The target was a DUF1566 domain-containing protein from Campylobacter, possibly a single domain of it: MKKFIFLAAFCALLNAAEITPQCQRDDAKEVVVCSDKKLGNLMWQDGAKIAEATFEQAKDYCENLNFAGYAGWRLPSKAEILSIADKSRYEPAIKREFKYIAGVGASYWSGDKFEGDKNRAWIVVFKRGGDNWSELDKQNFVRCARDHQ

The starting binder was an antibody Fv: VH: DVQLQESGPSLVKPSQTLSLTCSVTGDSITSGLWSWIRKFPGNRLEYMGFVDYSGKAYYNPSLKSRISITRDTSKNQYYLDLNSVTTEDTATYYCANDYDGYWGQGTLVTVSA VL: DIVLTQSPATLSVTPGNSVSLSCRASQSISFLLHWYQQKSHESPRLLIKYTNGLVSGIPSRFSGSGSGTDFTLSINSVETEDFGMYFCQQVKGTIDTFGGGTKLEIK

Here is the predicted structure of the unmutated complex.
Amino acid sequence: MKKFIFLAAFCALLNAAEITPQCQRDDAKEVVVCSDKKLGNLMWQDGAKIAEATFEQAKDYCENLNFAGYAGWRLPSKAEILSIADKSRYEPAIKREFKYIAGVGASYWSGDKFEGDKNRAWIVVFKRGGDNWSELDKQNFVRCARDHQ
Amino acid sequence: DVQLQESGPSLVKPSQTLSLTCSVTGDSITSGLWSWIRKFPGNRLEYMGFVDYSGKAYYNPSLKSRISITRDTSKNQYYLDLNSVTTEDTATYYCANDYDGYWGQGTLVTVSA
Amino acid sequence: DIVLTQSPATLSVTPGNSVSLSCRASQSISFLLHWYQQKSHESPRLLIKYTNGLVSGIPSRFSGSGSGTDFTLSINSVETEDFGMYFCQQVKGTIDTFGGGTKLEIK
């Protein structure tokens, strides 16, 4: 009949639940800050004008970027850019806090070269939020990230 | 693949509002950035502004008090309104897709009494 | 405002010769520059995007180079169809700006 002792123990276990990753957009600065247990806090560029570049141009673009009053931008790792994908969505499969994407099938660089072929690097395509690779001399879109405190 | 076509009046009187339509085929205006650009006599180009995939418009500060860019996604059209025109607004007006670099044919608008 | 200065204003060339057109930005725009061609009575045609990206369908005699503030459009062995206006466009800012153009004409 009375199971409130079990409910109290069950509630204590729920209080130990881990915080899931989440994002928040700053509309005035056109950035998105995402928290991730493994990747930490990252700030993402989310402006209307989205650059397209070769791999080396994309690296240099991010490293020399002053955006939203911040420096210290870089190309995201493959894991980092995949973390803003949302496979529960499609066309685009990106977290809803992001307002801008170059197109449904547009490919975005990661900073990670493809293992086994030095002429390729990983990209992410937000049609379904999957990864692929591209040759370094091809132009793909750029979404810079930075560590955020 | 993408085609843009400007339409509207070729003659507008000073102090009136210049209103143009861009009809887009081959792509959805909910994908990409959609701009208005004008070319003055003497070949000077001016980027007037754009509407993004979400319908938010961005304007050249030199035109901010006079310009409005809007869209109708059901018709796949976007629009330019330029208020209080003068003879200095005489130009060829283009609509364009910024990502792919496709432009319409352009329409000459003369502002004259 | 990012100002683009194109030079020369007019360039006369005999078909078969090679030319270079200059675009200089008032501040660094990294690689964020496009080149357009506009022939008489036609709309602008995108030739080069992001400094050196040749657009599909554009002849390989066109190429782009530069970075920061200094950019060049090169045309190897100019053909009669190449005469017209050439514009550079910066795409770093939210609102783009254009150069004043270079007129390429027959000598």

The site comprised target loop residues A48 to E52, T54, K99 to G103 and Q139, with Q57 and Y61 in helical structure and E30 on a strand. Binder residues are marked HC (heavy chain) or LC (light chain) and numbered sequentially along each chain; unmarked residues belong to the target. All structures and binding outcomes were computed, and none was measured.

## Variant 1: HC 53 and LC 31

HC Y53V + LC F31V replaced aromatic residues in CDR-H2 and CDR-L1 with valine. Their original contacts were unknown, as the starting Fv could not be placed reliably on the target. The pair was predicted to boost binding greatly and became the baseline. HC V53 lay against K99 and Y100, and LC V31 against Q57. Smaller side chains may have let the loops settle, although neither edit was tested alone.

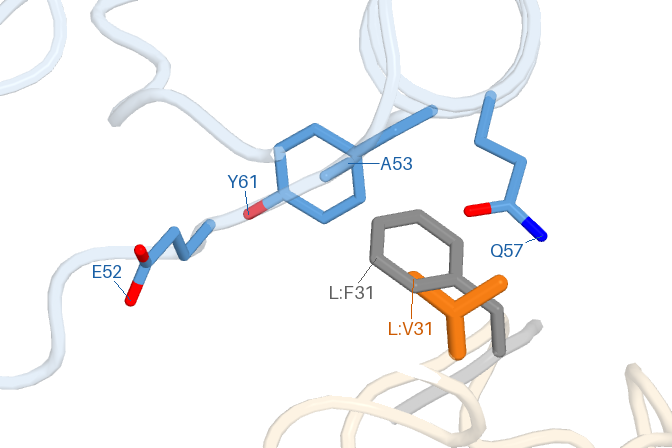
LC F31V near target E52, A53, Q57 and Y61, with the old side chain gray, the new one orange and target residues blue. These views use one predicted model apiece and draw its polar contacts as dashes; some don't hold up in repeat predictions, and the text doesn't count them.

## Variant 2: HC 56 and LC 93

HC K56Y + LC G93Y altered a CDR-H2 lysine that grazed K99 and a CDR-L3 glycine that grazed K49. Predicted binding diminished, and the baseline stood. HC Y56 found no stable partner, while LC Y93 remained marginal to K49, so the rings apparently added bulk without useful contact.

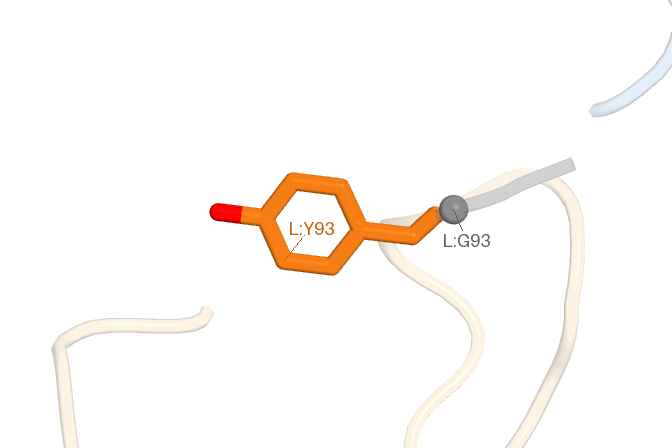
LC G93Y, with no target residue near enough to be drawn.

## Variant 3: HC 54

HC S54I removed a CDR-H2 hydroxyl that hydrogen-bonded to K99. The edit was predicted to diminish binding sharply and was dropped. Isoleucine rested on K99 and Y100, and CDR-L3 gained backbone hydrogen bonds to K49, but the HC D52 salt bridge to K99 disappeared, as did some packing by HC L33 and HC V53. In this background, the new contacts seemingly could not repay the disruption around K99.

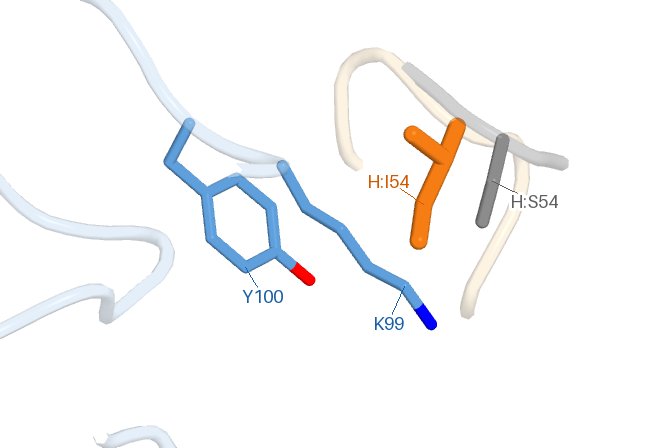
HC S54I beside target K99 and Y100.

## Variant 4: LC 53

LC G53Y enlarged a CDR-L2 glycine at the fringe of Q139. Modelled binding was greatly diminished, and glycine was kept. No dependable complex emerged, leaving the cause uncertain; the ring may have lacked room, or the loop may have needed glycine's flexibility.

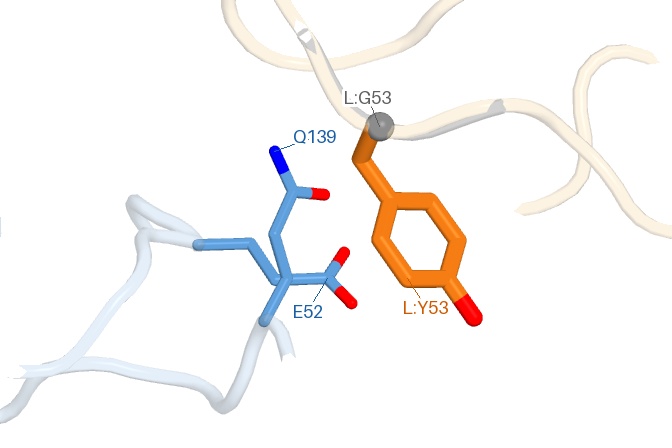
LC G53Y overlaid on the baseline pose, near target E52 and Q139.

## Variant 5: LC 50

LC Y50K replaced a CDR-L2 tyrosine that covered A51 and E52, hydrogen-bonded to the I50 backbone and bonded through its own backbone to Q139. Lysine was predicted to diminish binding severely and was rejected. The Fv no longer had a clear placement, perhaps because a flexible, charged chain could not reproduce the ring's packing surface, even with acidic E52 nearby.

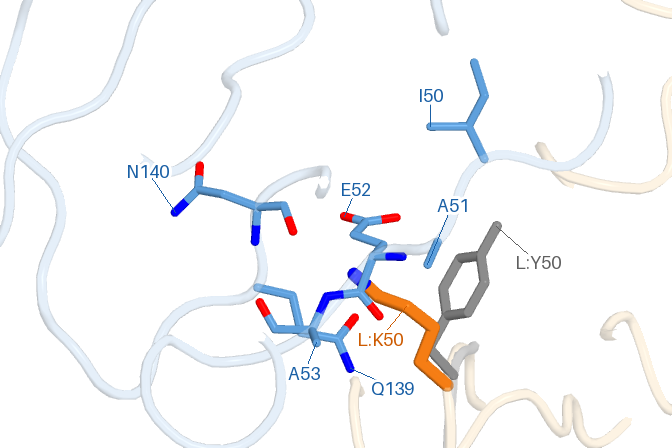
LC Y50K overlaid on the baseline pose, with target I50, A51, E52, A53, Q139 and N140.

## Variant 6: LC 96

LC D96L exchanged the CDR-L3 aspartate that formed a salt bridge with K49 for a nonpolar residue of similar size. Expected binding diminished steeply, so aspartate stayed. The model gave no trustworthy arrangement, plausibly because the target lysine had lost a countercharge within the interface.

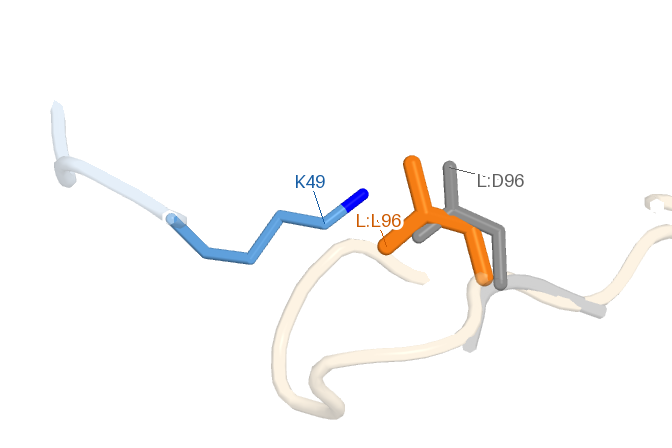
LC D96L overlaid on the baseline pose, beside target K49.

## Variant 7: HC 52, LC 30 and LC 52

HC D52I + LC S30T + LC N52K changed polar residues on both chains. HC D52 had formed a salt bridge with K99 and both packed against and hydrogen-bonded to Y100. LC S30 had skimmed Y61, and LC N52 had hydrogen-bonded to Q57 and Q139. The combination was predicted to diminish binding greatly and was discarded. New contacts could not be assigned. Losing the aspartate and asparagine interactions probably mattered more than the conservative threonine edit.

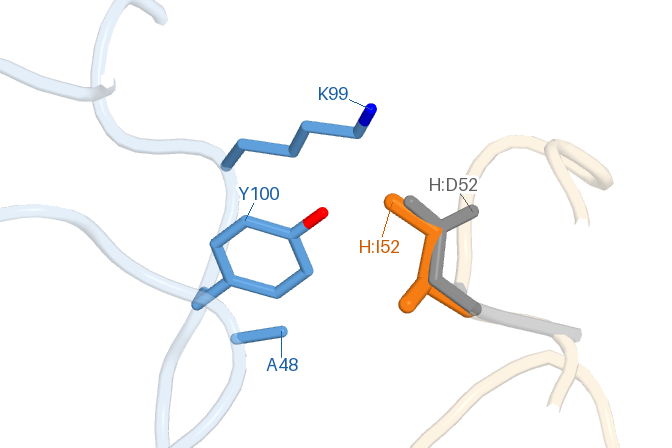
HC D52I overlaid on the baseline pose, with target A48, K99 and Y100.

## Variant 8: HC 33, HC 54 and LC 31

HC L33V + HC S54D + LC V31F altered, respectively, a CDR-H1 contact with A48 and K49, the serine hydrogen bond to K99 and the valine contact with Q57. Computed binding diminished markedly, and none was retained. HC V33 kept only A48, HC D54 formed a salt bridge with K99, and LC F31 spread over A53, Q57 and Y61. Meanwhile HC Y58 lost its bond to Y100 and LC L32 left A51, suggesting that local gains had displaced neighbours.

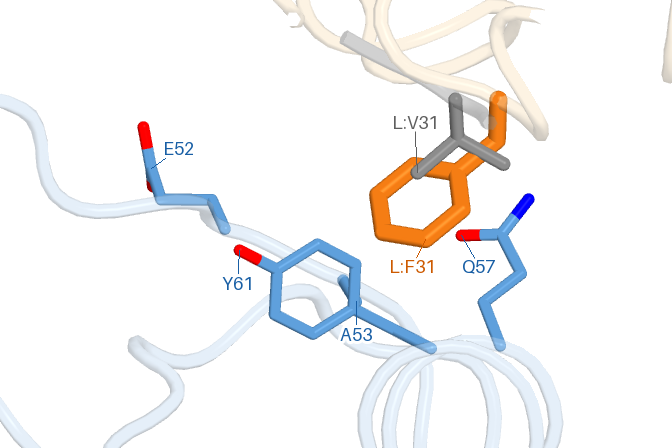
LC V31F near target E52, A53, Q57 and Y61.

## Variant 9: LC 31 and LC 32

LC V31F + LC L32H put rings at adjacent CDR-L1 positions, where valine had touched Q57 and leucine A51 and Y61. The edits were predicted to diminish binding heavily, leaving the baseline in place. No reliable pose remained. Every design with LC F31 had now fared poorly, consistent with crowding, though histidine's polarity could also have contributed.

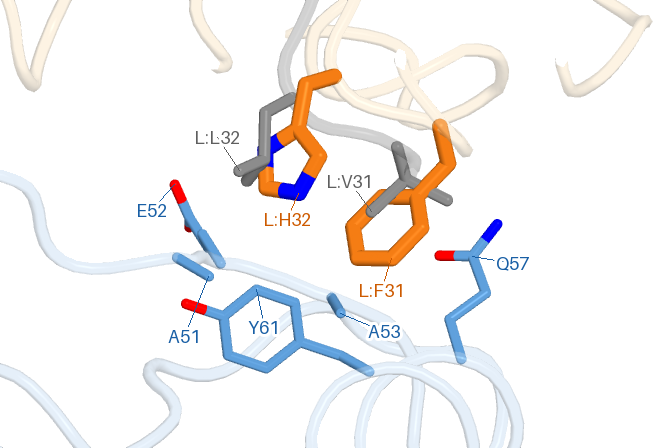
LC V31F + LC L32H with target A51, E52, A53, Q57 and Y61.

## Variant 10: HC 53, HC 54 and HC 99

HC V53Q + HC S54I + HC Y99W spanned CDR-H2 and CDR-H3. Valine had lain against K99 and Y100, serine had bonded to K99, and tyrosine had contacted I50 and A102 while hydrogen-bonding to the A48 backbone. Together the edits were predicted to boost binding, and all entered the baseline.

HC Q53 packed against Y100 and hydrogen-bonded to the I101 backbone, HC I54 met Y100, and HC W99 met A102. HC D52 and HC Y58 gained packing on A48, and the LC V91 backbone bonded to K49, although salt bridges from HC D52 to K99 and HC D98 to K49 were lost. Since HC S54I alone had been strongly unfavorable, its partners presumably either offset its cost or changed its surroundings.

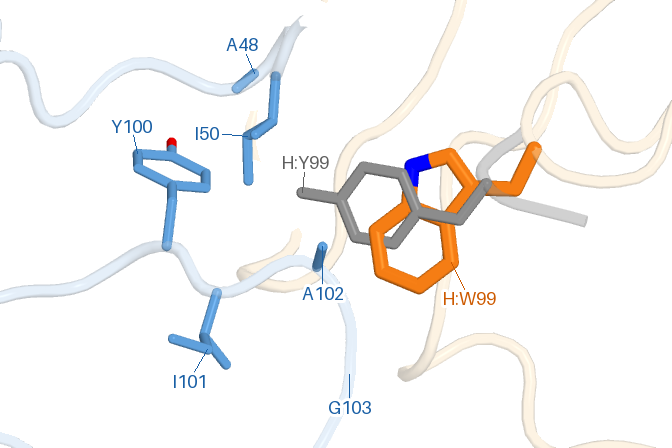
HC Y99W among target A48, I50, Y100, I101, A102 and G103.

## Variant 11: HC 33

HC L33N placed an amide where leucine had rested against A48 and K49. This boosted predicted binding and was carried into the baseline. Asparagine hydrogen-bonded to the A48 backbone, and HC I54 gained contact with K99. The accessible backbone of this target loop apparently suited a polar partner better than a hydrocarbon.

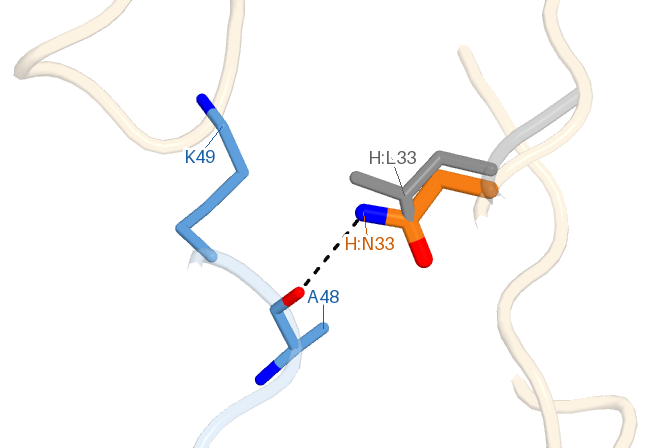
HC L33N beside target A48 and K49.

## Variant 12: HC 52, HC 58 and LC 50

In HC D52S + HC Y58F + LC Y50I, both heavy-chain residues had touched A48 and hydrogen-bonded to Y100, with HC Y58 also bonding to E30. LC Y50 had engaged I50 to E52 and Q139. The set was predicted to diminish binding and was not adopted. HC S52 preserved the Y100 bond, HC F58 kept only A48, and LC I50 contacted E52 and Q139 without bonding to the I50 backbone. The missing tyrosine hydroxyls offered one explanation, though bonds from LC N52 and LC T94 also vanished.

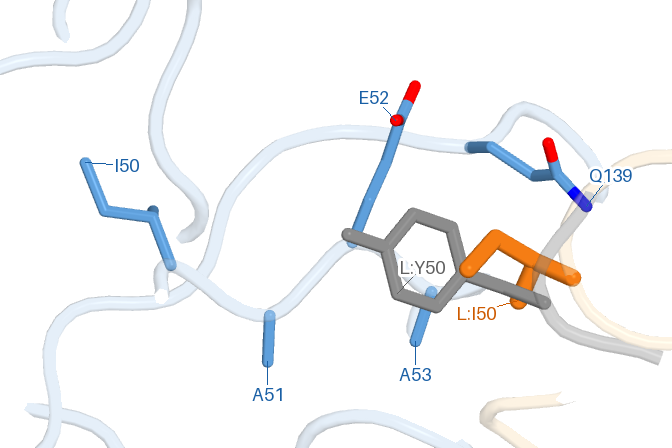
LC Y50I with target I50, A51, E52, A53 and Q139.

## Variant 13: HC 33, HC 58 and LC 95

HC N33I + HC Y58F + LC I95V removed the amide bonded to the A48 backbone and the hydroxyl bonded to E30 and Y100, and shortened a residue with no persistent target contact. Modelled binding diminished, and the baseline held. HC I33 packed against A48 and K49, HC F58 only brushed E30, and LC V95 stayed unengaged. HC F50 lost its hold on A48 and K49. A cost from restoring hydrocarbon at HC 33 would agree with variant 11, but was not isolated here.

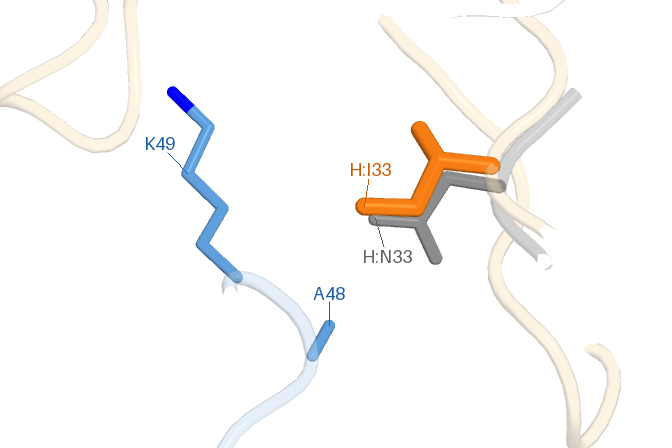
HC N33I beside target A48 and K49.

## Variant 14: HC 58 and LC 93

HC Y58W + LC G93I enlarged the tyrosine contacting E30, A48 and Y100, and the glycine whose backbone by now bonded to K49. The pair was predicted to diminish binding and was set aside. Tryptophan lay on E30 and A48 without the tyrosine's hydrogen bonds, and HC K56 lost its salt bridge to E30. K49 regained HC D98 but lost backbone bonds from LC 91 and LC 93, suggesting that the branched isoleucine distorted CDR-L3.

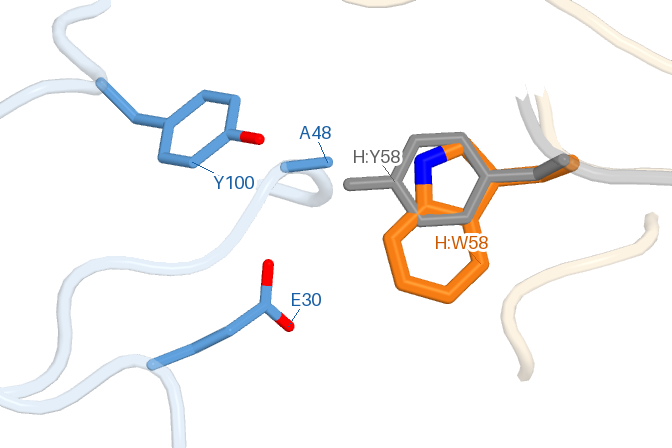
HC Y58W in variant 14, with target E30, A48 and Y100.

## Variant 15: HC 58

HC Y58W alone replaced the tyrosine that bonded to E30 and Y100 and touched A48. Predicted binding was essentially unchanged, and tyrosine remained in the baseline. Packing against E30 and A48 seemingly compensated for the lost hydrogen bonds and HC K56 salt bridge. The comparison pointed to LC G93I as the liability in variant 14.

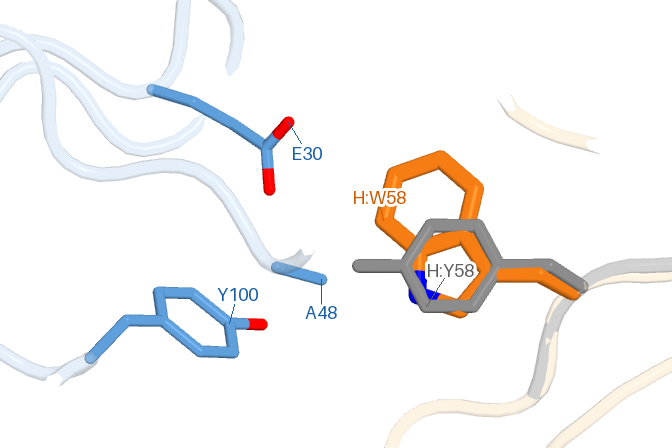
HC Y58W alone, with target E30, A48 and Y100.

## Variant 16: LC 32 and LC 94

LC L32P + LC T94F changed a leucine lying against Y61 and a threonine whose backbone bonded to K49. Expected binding was greatly diminished, and both edits were dropped. Proline scarcely reached Q57, and phenylalanine traded the K49 bond for packing. LC V31 left Q57, while LC Y50 and LC N52 lost bonds to I50 and Q139, respectively. Proline may have reshaped CDR-L1 and shifted its neighbours, though the phenylalanine could have shared responsibility.

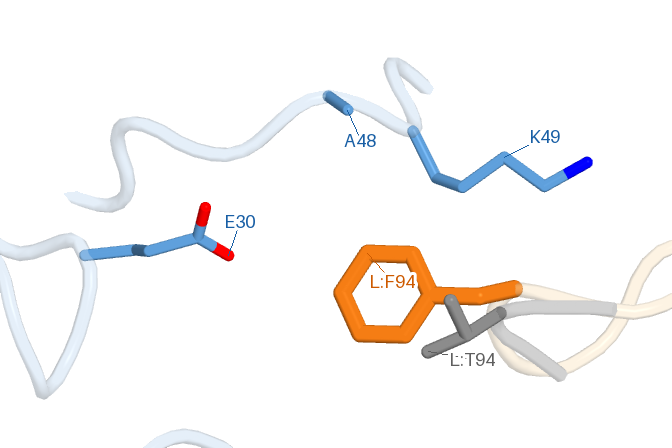
LC T94F near target E30, A48 and K49.

## Variant 17: HC 99

HC W99M substituted a flexible side chain for the ring that contacted I50 and A102 in the baseline. Computed binding stayed about level, and tryptophan was kept. Methionine touched A102 and F141, suggesting that this nonpolar patch accepted more than one shape.

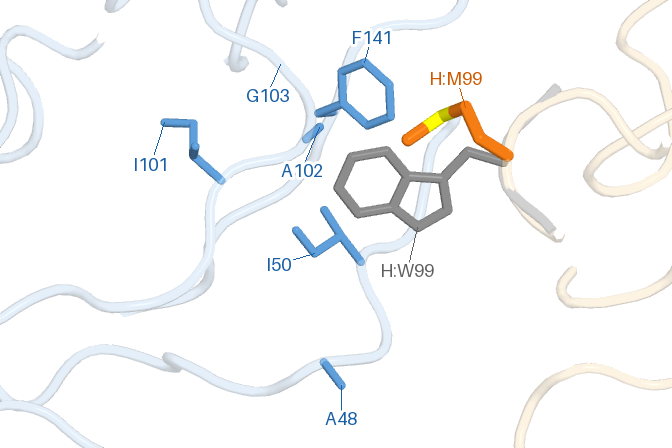
HC W99M among target A48, I50, I101, A102, G103 and F141.

## The resulting design and the target's preferences

Variant 11 was the best design overall. Its net edits, HC L33N + HC Y53Q + HC S54I + HC Y99W + LC F31V, were predicted to boost binding greatly over the start and gave a confidently modelled interface.

Its sequence was: VH: DVQLQESGPSLVKPSQTLSLTCSVTGDSITSGNWSWIRKFPGNRLEYMGFVDQIGKAYYNPSLKSRISITRDTSKNQYYLDLNSVTTEDTATYYCANDWDGYWGQGTLVTVSA VL: DIVLTQSPATLSVTPGNSVSLSCRASQSISVLLHWYQQKSHESPRLLIKYTNGLVSGIPSRFSGSGSGTDFTLSINSVETEDFGMYFCQQVKGTIDTFGGGTKLEIK

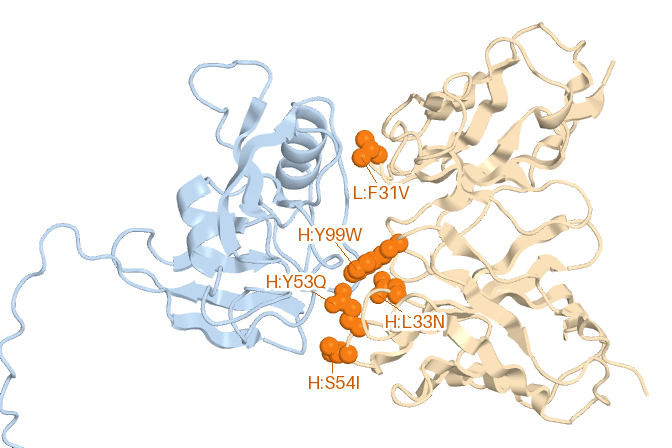
The final complex, with the target pale blue, the binder pale orange and side chains differing from the start as orange spheres.

The predictions favored polar partners for the target's A48 to I50 segment: asparagine at HC 33 for the A48 backbone, tyrosine at LC 50 for the I50 backbone and adjacent packing, and aspartate at LC 96 for K49, supported by the backbones of LC V91, LC G93 and LC T94. Around K99 to A102, they favored HC Q53, HC I54 and HC W99 as a set, combining a backbone hydrogen bond with nonpolar packing, while HC D52 bonded to Y100. HC 99 accepted tryptophan or methionine, and HC 58 tyrosine or tryptophan. Facing Q57 and Y61, the better designs carried aliphatic LC V31 and LC L32.

The predictions disfavored lysine at LC 50, leucine at LC 96 and bulk in place of the glycines at LC 53 and LC 93. On the weaker evidence of combined edits, they also argued against phenylalanine at LC 31 and histidine or proline at LC 32. Isoleucine at HC 54 was disfavored when introduced alone, and appeared in a better design only alongside other heavy-chain edits.